The starting design is a 114-residue nanobody (VHH) that sits against a bacterial CBS domain-containing protein, using all three CDR loops and part of its framework. All structures and outcomes described here are computational predictions, untested by experiment.

Target sequence: MKISEVLDKIGNIPYLAISSDCALNEATEKIAGIRQPRSIYVMDKQGRLQGTLSLGVLIREVIAARHKPQFGVRSLLTRITSEHVADIMDKHVIYAQRDDDLDKVLKRMIFHNIKEIPVVDEDQRIIGNVGILDLWRLVE

Starting binder sequence: DVQLQESGGGLVQAGGSLRLSCAASGSISSFNEMGWWRQAPGKEREFVARIVRGEIIFLADSVKGRFTISIDSAENTLALQMNRLKPEDTAVYYCFALDGLQYWGQGTQVTVSS

This is the structural model for those sequences.
Amino acid sequence: MKISEVLDKIGNIPYLAISSDCALNEATEKIAGIRQPRSIYVMDKQGRLQGTLSLGVLIREVIAARHKPQFGVRSLLTRITSEHVADIMDKHVIYAQRDDDLDKVLKRMIFHNIKEIPVVDEDQRIIGNVGILDLWRLVE
Amino acid sequence: DVQLQESGGGLVQAGGSLRLSCAASGSISSFNEMGWWRQAPGKEREFVARIVRGEIIFLADSVKGRFTISIDSAENTLALQMNRLKPEDTAVYYCFALDGLQYWGQGTQVTVSS
């Protein structure tokens, strides 16, 4: 069974895709109200997977930016708008391709100790998200 | 709070066409993906179509060549154009959207008579 068939059979598990050039404060606003987002993936303007974002890292960086020492008005204004998701994302991304075999993807998730994995197409564009338990249920 | 409202269901003869629409509260462009699932009586809900970020389209094999999914920017709605309808397309059609959570509409009945 291919990963694309898994997506058609059980659907995506929820995830959030955020642009790499999104400002950190905008990113925190996008996730406000989401009590516990499962996975946050970072994409470029073409929807290509660039990285992952930890909620804890995002919040810590926003707090640190607000409390850093300031030496001028220009420095403050630049700081509020100059830091982007690309500056803090984890660029080491484990992913699955839509034509990958379910068994190979499951083994890869176990090896890397990951519970969710983004699915990409041949152009590296994010097309879905699958969970390890959903793959496990489909293994015969 | 996201609300999805389907419309356009009804009764149609085999070979006919219907166009389903799904209106969302707020901007439709804010979702990672939107799409359609359907459920016939006594069957499990099944995938029909989805569109990722308004660009990447997936269709179930059973509807390829007959159904088209699109975004109507002027009306801020998701559309499903269903052509050459068959009795086996009879189901409740559900709109869904995803942006970190998954949202479902209440469903619209499509009935295809032979």

Residues are numbered sequentially along each chain, not by an antibody scheme. In CDR1, binder Asn32 packs on target Tyr15 and hydrogen-bonds to its backbone, while binder Glu33 hydrogen-bonds to target Asn12. In CDR2, Arg50 and Arg53 hydrogen-bond to the backbone of target Ile127 and Ile126, respectively. Binder Arg53 also rests on target Met43, and binder Ile56 and Phe58 cover target Ile127. In CDR3, Leu98 lies on target Pro14 and Tyr15, and binder Gly100 pairs with the Tyr15 backbone. Framework residues Trp37 and Phe47 meet the target around Asp8, Ile10 and Gly11. Each design below mutates the running best and is compared with it.

Introducing p.Arg50Ser and p.Leu98Tyr into the binder greatly decreases its predicted affinity, and no reliable pose emerges. Serine is probably too short to reach the target Ile127 backbone, while tyrosine puts a larger, more polar group where leucine fits against target Pro14 and Tyr15. Either mutation could be responsible.

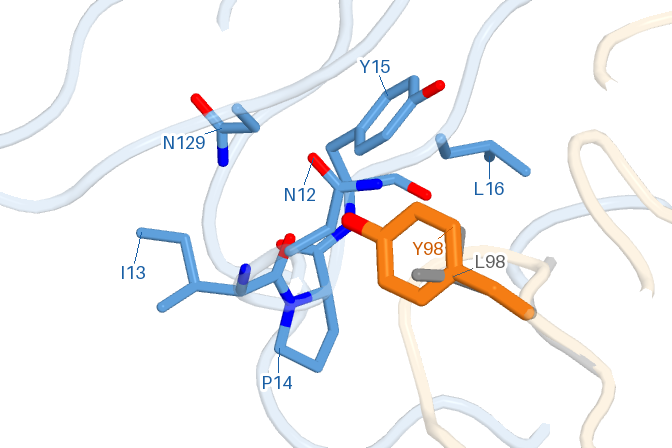
Mutation p.Leu98Tyr is laid onto the earlier pose near target Pro14 and Tyr15, with the old side chain gray, the new one orange and target residues blue. In every panel, a dashed line is a polar contact in that particular model; a bond that most other predictions lack is treated as absent in the text.

With p.Glu33Ser, the binder is predicted to bind far less tightly, and its placement becomes uncertain. Glutamate reaches from CDR1 to target Asn12. Serine can also form hydrogen bonds, but likely cannot span that distance.

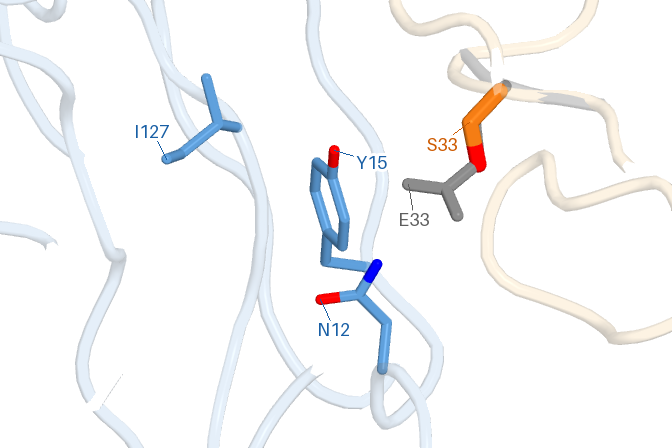
Mutation p.Glu33Ser is laid onto the earlier pose near target Asn12 and Tyr15.

With p.Arg50Leu, predicted binding weakens sharply, again without a dependable pose. Leucine could suit the hydrophobic side chain of target Ile127, but it cannot replace arginine's hydrogen bond to the backbone. This suggests that the position needs a long donor.

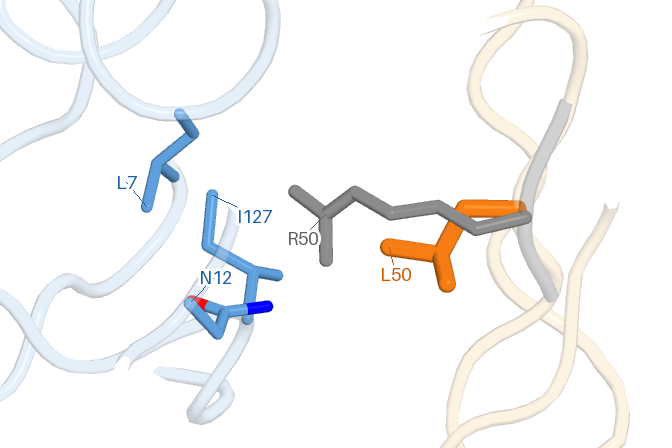
Mutation p.Arg50Leu is laid onto the earlier pose near target Leu7, Asn12 and Ile127.

The model suggests that p.Asn32Lys leaves affinity far lower than before, with no well-defined complex. Asparagine's compact amide bonds to the target Tyr15 backbone while lying against that residue. A long, charged lysine may be unable to do both.

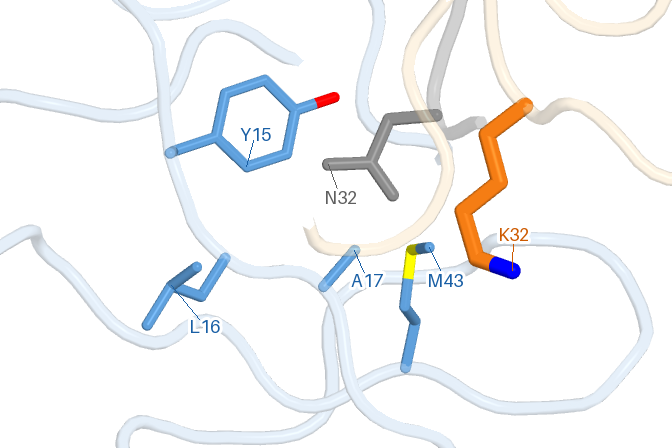
Mutation p.Asn32Lys is shown near target Tyr15, Leu16, Ala17 and Met43.

The predicted effect of p.Glu33Ala on target engagement is a large reduction, and the pose is unresolved. Like serine, alanine falls well short of glutamate's length, which supports a role for the CDR1 hydrogen bond to target Asn12.

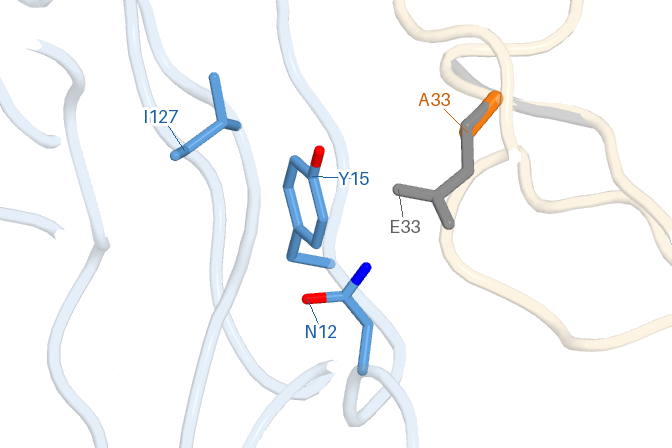
Mutation p.Glu33Ala is laid onto the earlier pose near target Asn12 and Tyr15.

The next design combines p.Arg53Tyr and p.Phe58Leu in CDR2. The pair is predicted to hurt binding. Binder Tyr53 packs on target Ala17, Met43 and Ile126 but lacks arginine's bond to the Ile126 backbone. Binder Leu58 only grazes target Arg98 and Ile127, loosening the packing that phenylalanine provides. Although binder Trp37 gains contact with target Lys9, either loss could outweigh the additions.

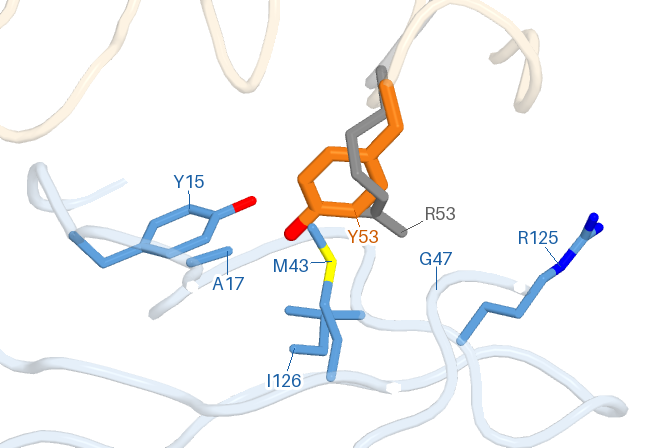
Mutation p.Arg53Tyr is shown near target Ala17, Met43 and Ile126.

Introducing p.Gly100Val greatly decreases predicted affinity and leaves the binder without a credible pose. Glycine brings the CDR3 backbone close to that of target Tyr15. A β-branched valine may crowd this approach or restrict the loop's shape.

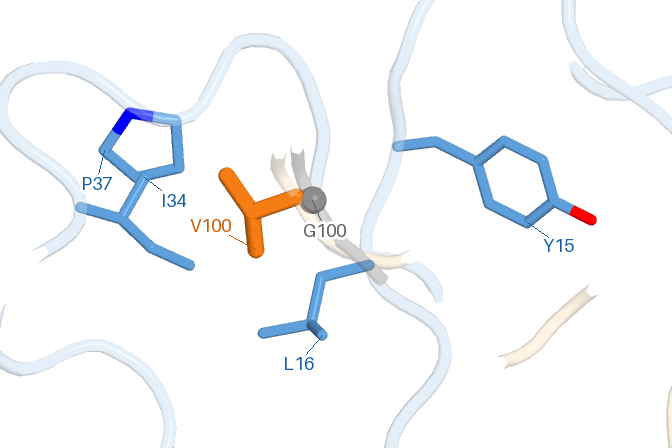
Mutation p.Gly100Val is laid onto the earlier pose near target Tyr15, Leu16 and Ile34.

With p.Ile56Trp, the binder appears in the prediction to bind less tightly. Isoleucine packs on target Arg125 and Ile127, whereas tryptophan contacts target Arg98, Asp121 and Ile127 and hydrogen-bonds to Asp121. The pose shifts. Binder Phe47 and Arg50 gain contacts, but binder Asn32 loses its hold on target Tyr15, and binder Trp37 leaves target Ile10. The large ring seems to win local contacts at the expense of distant ones.

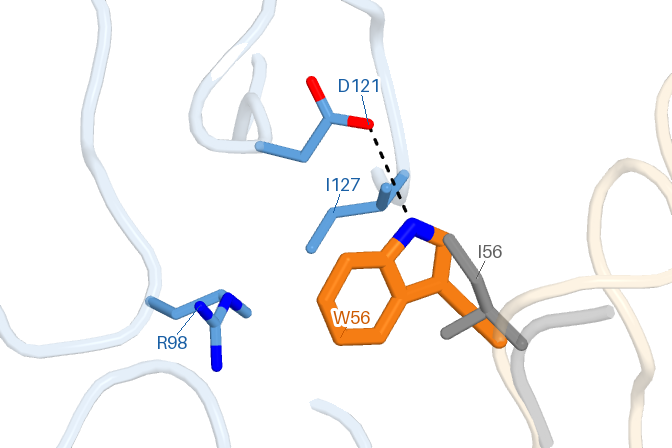
Mutation p.Ile56Trp is shown near target Arg98, Asp121 and Ile127, with the old binder laid onto the new pose.

With p.Gly100Arg, computed binding weakens severely and no trustworthy pose is found. As with valine, bulk may disrupt the close backbone contact with target Tyr15. Arginine would also bring positive charge toward a region containing target Arg35 and Arg38.

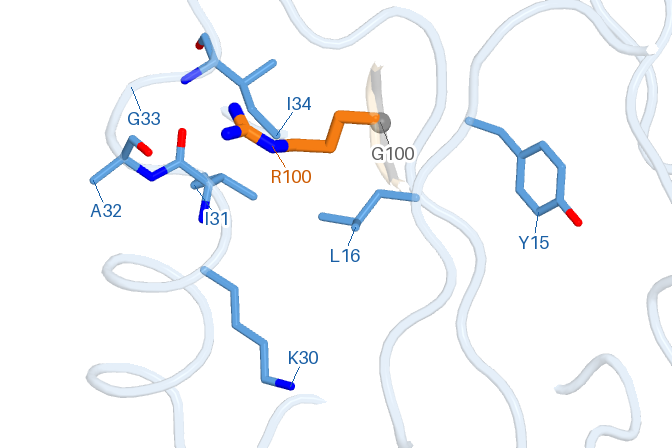
Mutation p.Gly100Arg is laid onto the earlier pose near target Tyr15, Leu16 and Ile34.

The model suggests that p.Glu55Asp with p.Gly100Ala leaves affinity higher than before. In CDR2, Glu55 has no steady contact, and Asp55 just brushes target Arg125. In CDR3, Ala100 trades glycine's bond with target Tyr15 for packing on target Ile34 and a backbone hydrogen bond to target Arg38. Binder Glu33 and Leu98 gain packing on target Asn12, and binder Trp37 on target Lys9. A methyl group plausibly fits where valine and arginine do not, although neither mutation is tested alone. Both are carried forward in the new running best.

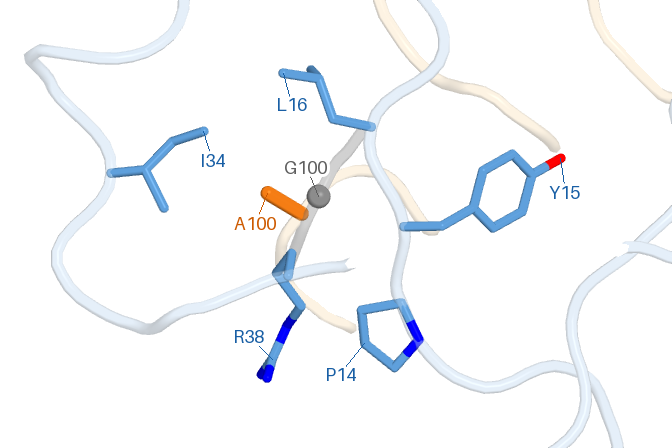
Mutation p.Gly100Ala is shown near target Tyr15, Ile34 and Arg38.

The predicted effect of p.Phe58Ile on target engagement is an improvement, and this design becomes the running best. Both CDR2 side chains pack on target Ile127, and binder Glu33 loses its recent packing on target Asn12, so the contacts do not explain the gain. Isoleucine's branched shape may simply fit this strand better.

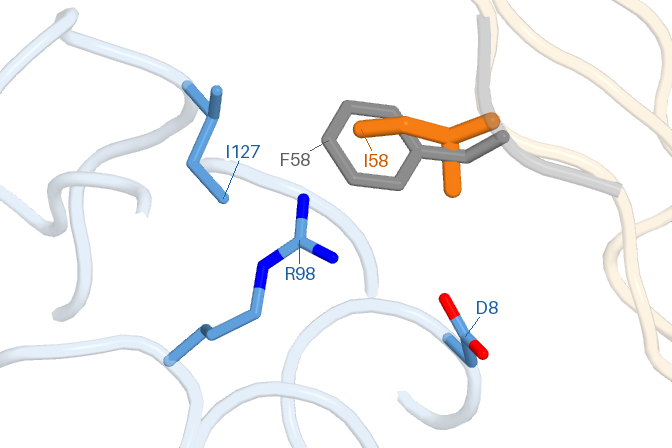
Mutation p.Phe58Ile is shown near target Asp8, Arg98 and Ile127.

The following design pairs p.Asn32Arg with p.Asp99Glu. It is predicted to hurt binding badly, and yields no reliable pose. Both positions engage target Tyr15, since binder Asp99 in CDR3 now supplies a backbone-to-backbone hydrogen bond. Glutamate could in principle keep that bond, while arginine resembles the poorly tolerated lysine at position 32. This points toward p.Asn32Arg without isolating it.

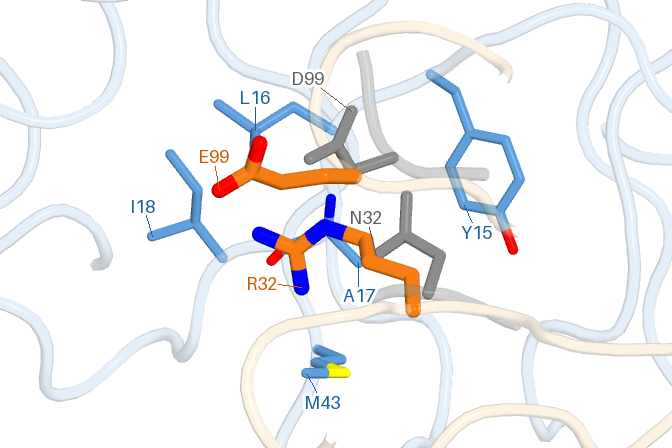
Mutations p.Asn32Arg and p.Asp99Glu are laid onto the earlier pose near target Tyr15, Leu16 and Ala17.

Introducing p.Leu101Tyr increases predicted affinity, and the mutation joins the running best. Leucine at this CDR3 position makes only glancing contact with target Pro14. Tyrosine hydrogen-bonds to the backbone of target Arg35, so its length and hydroxyl appear to give the binder an additional anchor on that loop.

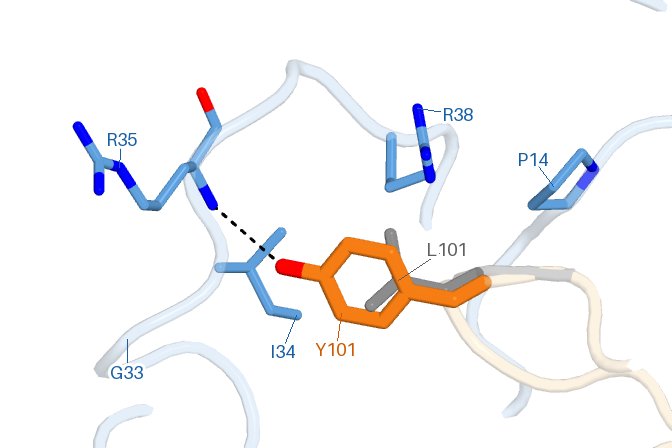
Mutation p.Leu101Tyr is shown near target Pro14, Arg35 and Arg38.

With p.Ile56Tyr, the binder is expected to bind less tightly. Tyrosine keeps isoleucine's packing on target Arg125 and Ile127, and adds packing and a hydrogen bond with target Asp121. These contacts do not account for the decline, but together with the tryptophan result they suggest that large aromatics fit poorly here.

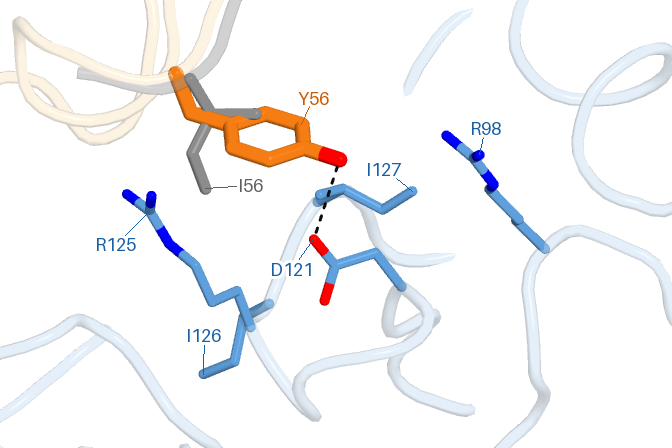
Mutation p.Ile56Tyr is shown near target Asp121, Arg125 and Ile127.

With p.Tyr101Trp, modelled binding weakens. Tryptophan loses the bond to the target Arg35 backbone and only skims target Pro14, Gln36 and Arg38, although binder Ala100 gains a backbone bond with target Tyr15. Tyrosine's advantage therefore seems to come from its well-placed hydroxyl rather than aromatic bulk.

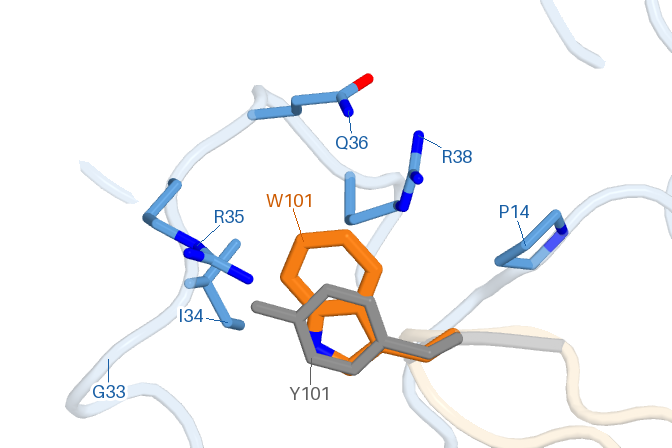
Mutation p.Tyr101Trp is shown near target Pro14, Arg35, Gln36 and Arg38.

The model suggests that p.Glu33His leaves affinity about where it was, and the running best is unchanged. Histidine gives up the bond to target Asn12 but packs on and hydrogen-bonds to target Tyr15. Binder Val52 gains packing on target Ile127, and binder Asp55 forms a salt bridge with target Arg125. Read alongside serine and alanine, this suggests that position 33 needs enough reach to bond to the target loop, but not necessarily a negative charge.

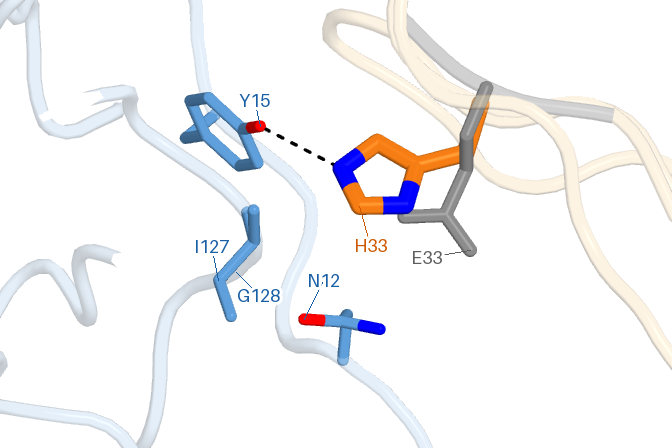
Mutation p.Glu33His is shown near target Asn12, Tyr15 and Ile127.

The predicted effect of p.Ala100Gly with p.Tyr101Leu, which restores the starting CDR3, is reduced engagement. Binder Ala100 by now packs on target Leu16 and Ile34 and bonds to target Arg38, whereas glycine makes only faint contacts. Leucine forfeits the bond to target Arg35. Binder Asp99 loses its backbone bond with target Tyr15, binder Asn32 trades its own for a different bond to Tyr15, and binder Leu98 leaves target Asn12. The result supports keeping Ala100 and Tyr101 without separating their contributions.

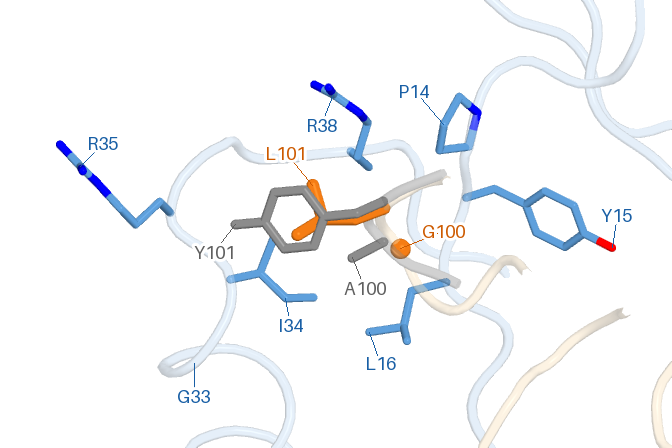
Mutations p.Ala100Gly and p.Tyr101Leu are shown near target Leu16, Ile34, Arg35 and Arg38.

Another design combines p.Glu33His and p.Arg53Asn. It is predicted to hurt binding. Binder His33 again engages target Tyr15 in place of Asn12, while binder Asn53 keeps the packing on target Met43 but loses the bond to the Ile126 backbone. Other contacts rearrange, including a new salt bridge from binder Arg50 to target Asp8 and lost packing of binder Ala100 on target Leu16. Because p.Glu33His alone is roughly neutral, p.Arg53Asn is the likely cause, and it removes the same bond as tyrosine does.

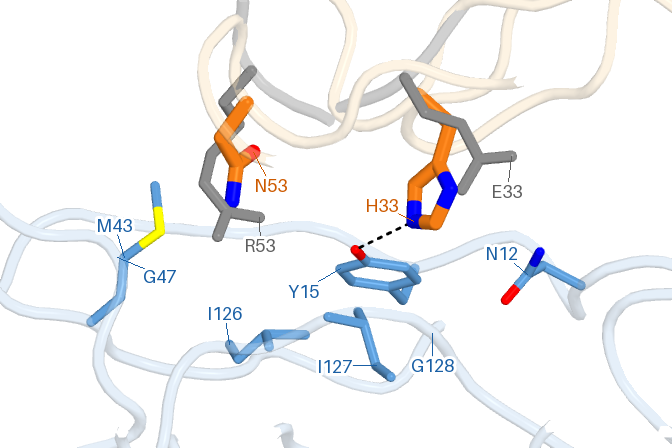
Mutations p.Arg53Asn and p.Glu33His are shown near target Asn12, Tyr15, Met43 and Ile126.

The best design overall carries p.Glu55Asp, p.Phe58Ile, p.Gly100Ala and p.Leu101Tyr. It is predicted to bind far better than the starting design, with a confidently modelled interface.

Final binder sequence: DVQLQESGGGLVQAGGSLRLSCAASGSISSFNEMGWWRQAPGKEREFVARIVRGDIIILADSVKGRFTISIDSAENTLALQMNRLKPEDTAVYYCFALDAYQYWGQGTQVTVSS

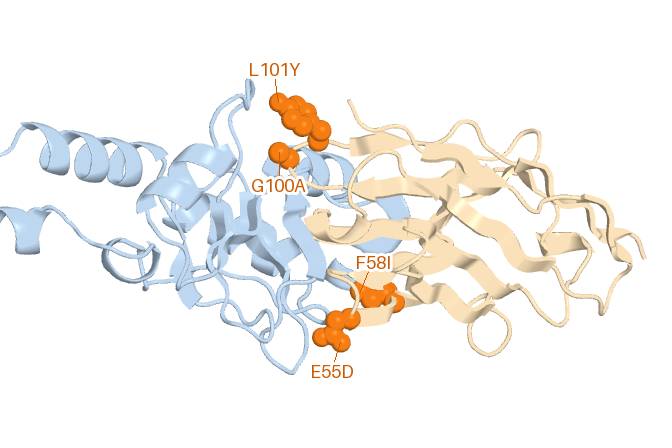
The final complex is shown with the target pale blue, the binder pale orange and the side chains that differ from the start as orange spheres.

Against this target, the predictions favor hydrogen bonds to exposed backbone, supported by compact hydrophobic packing. Along the target loop from Asn12 to Tyr15, they favor a short amide at binder position 32 and glutamate or histidine at 33, with Leu98 and the Asp99 backbone alongside. At target Ile126 and Ile127, they favor the long arginine donors at binder positions 50 and 53, flanked by isoleucines at 56 and 58. Toward target Ile34, Arg35 and Arg38, they favor a small residue at binder position 100, alanine in the best design, and tyrosine at 101. Framework Trp37 and Phe47 contribute packing but are never varied.

The predictions disfavor long basic residues at binder position 32, very short ones at 33, replacement of either CDR2 arginine, large aromatics at 56, valine or arginine at 100, and tryptophan at 101. Added contacts alone do not ensure better predicted binding, particularly when an existing bond to the target backbone is lost.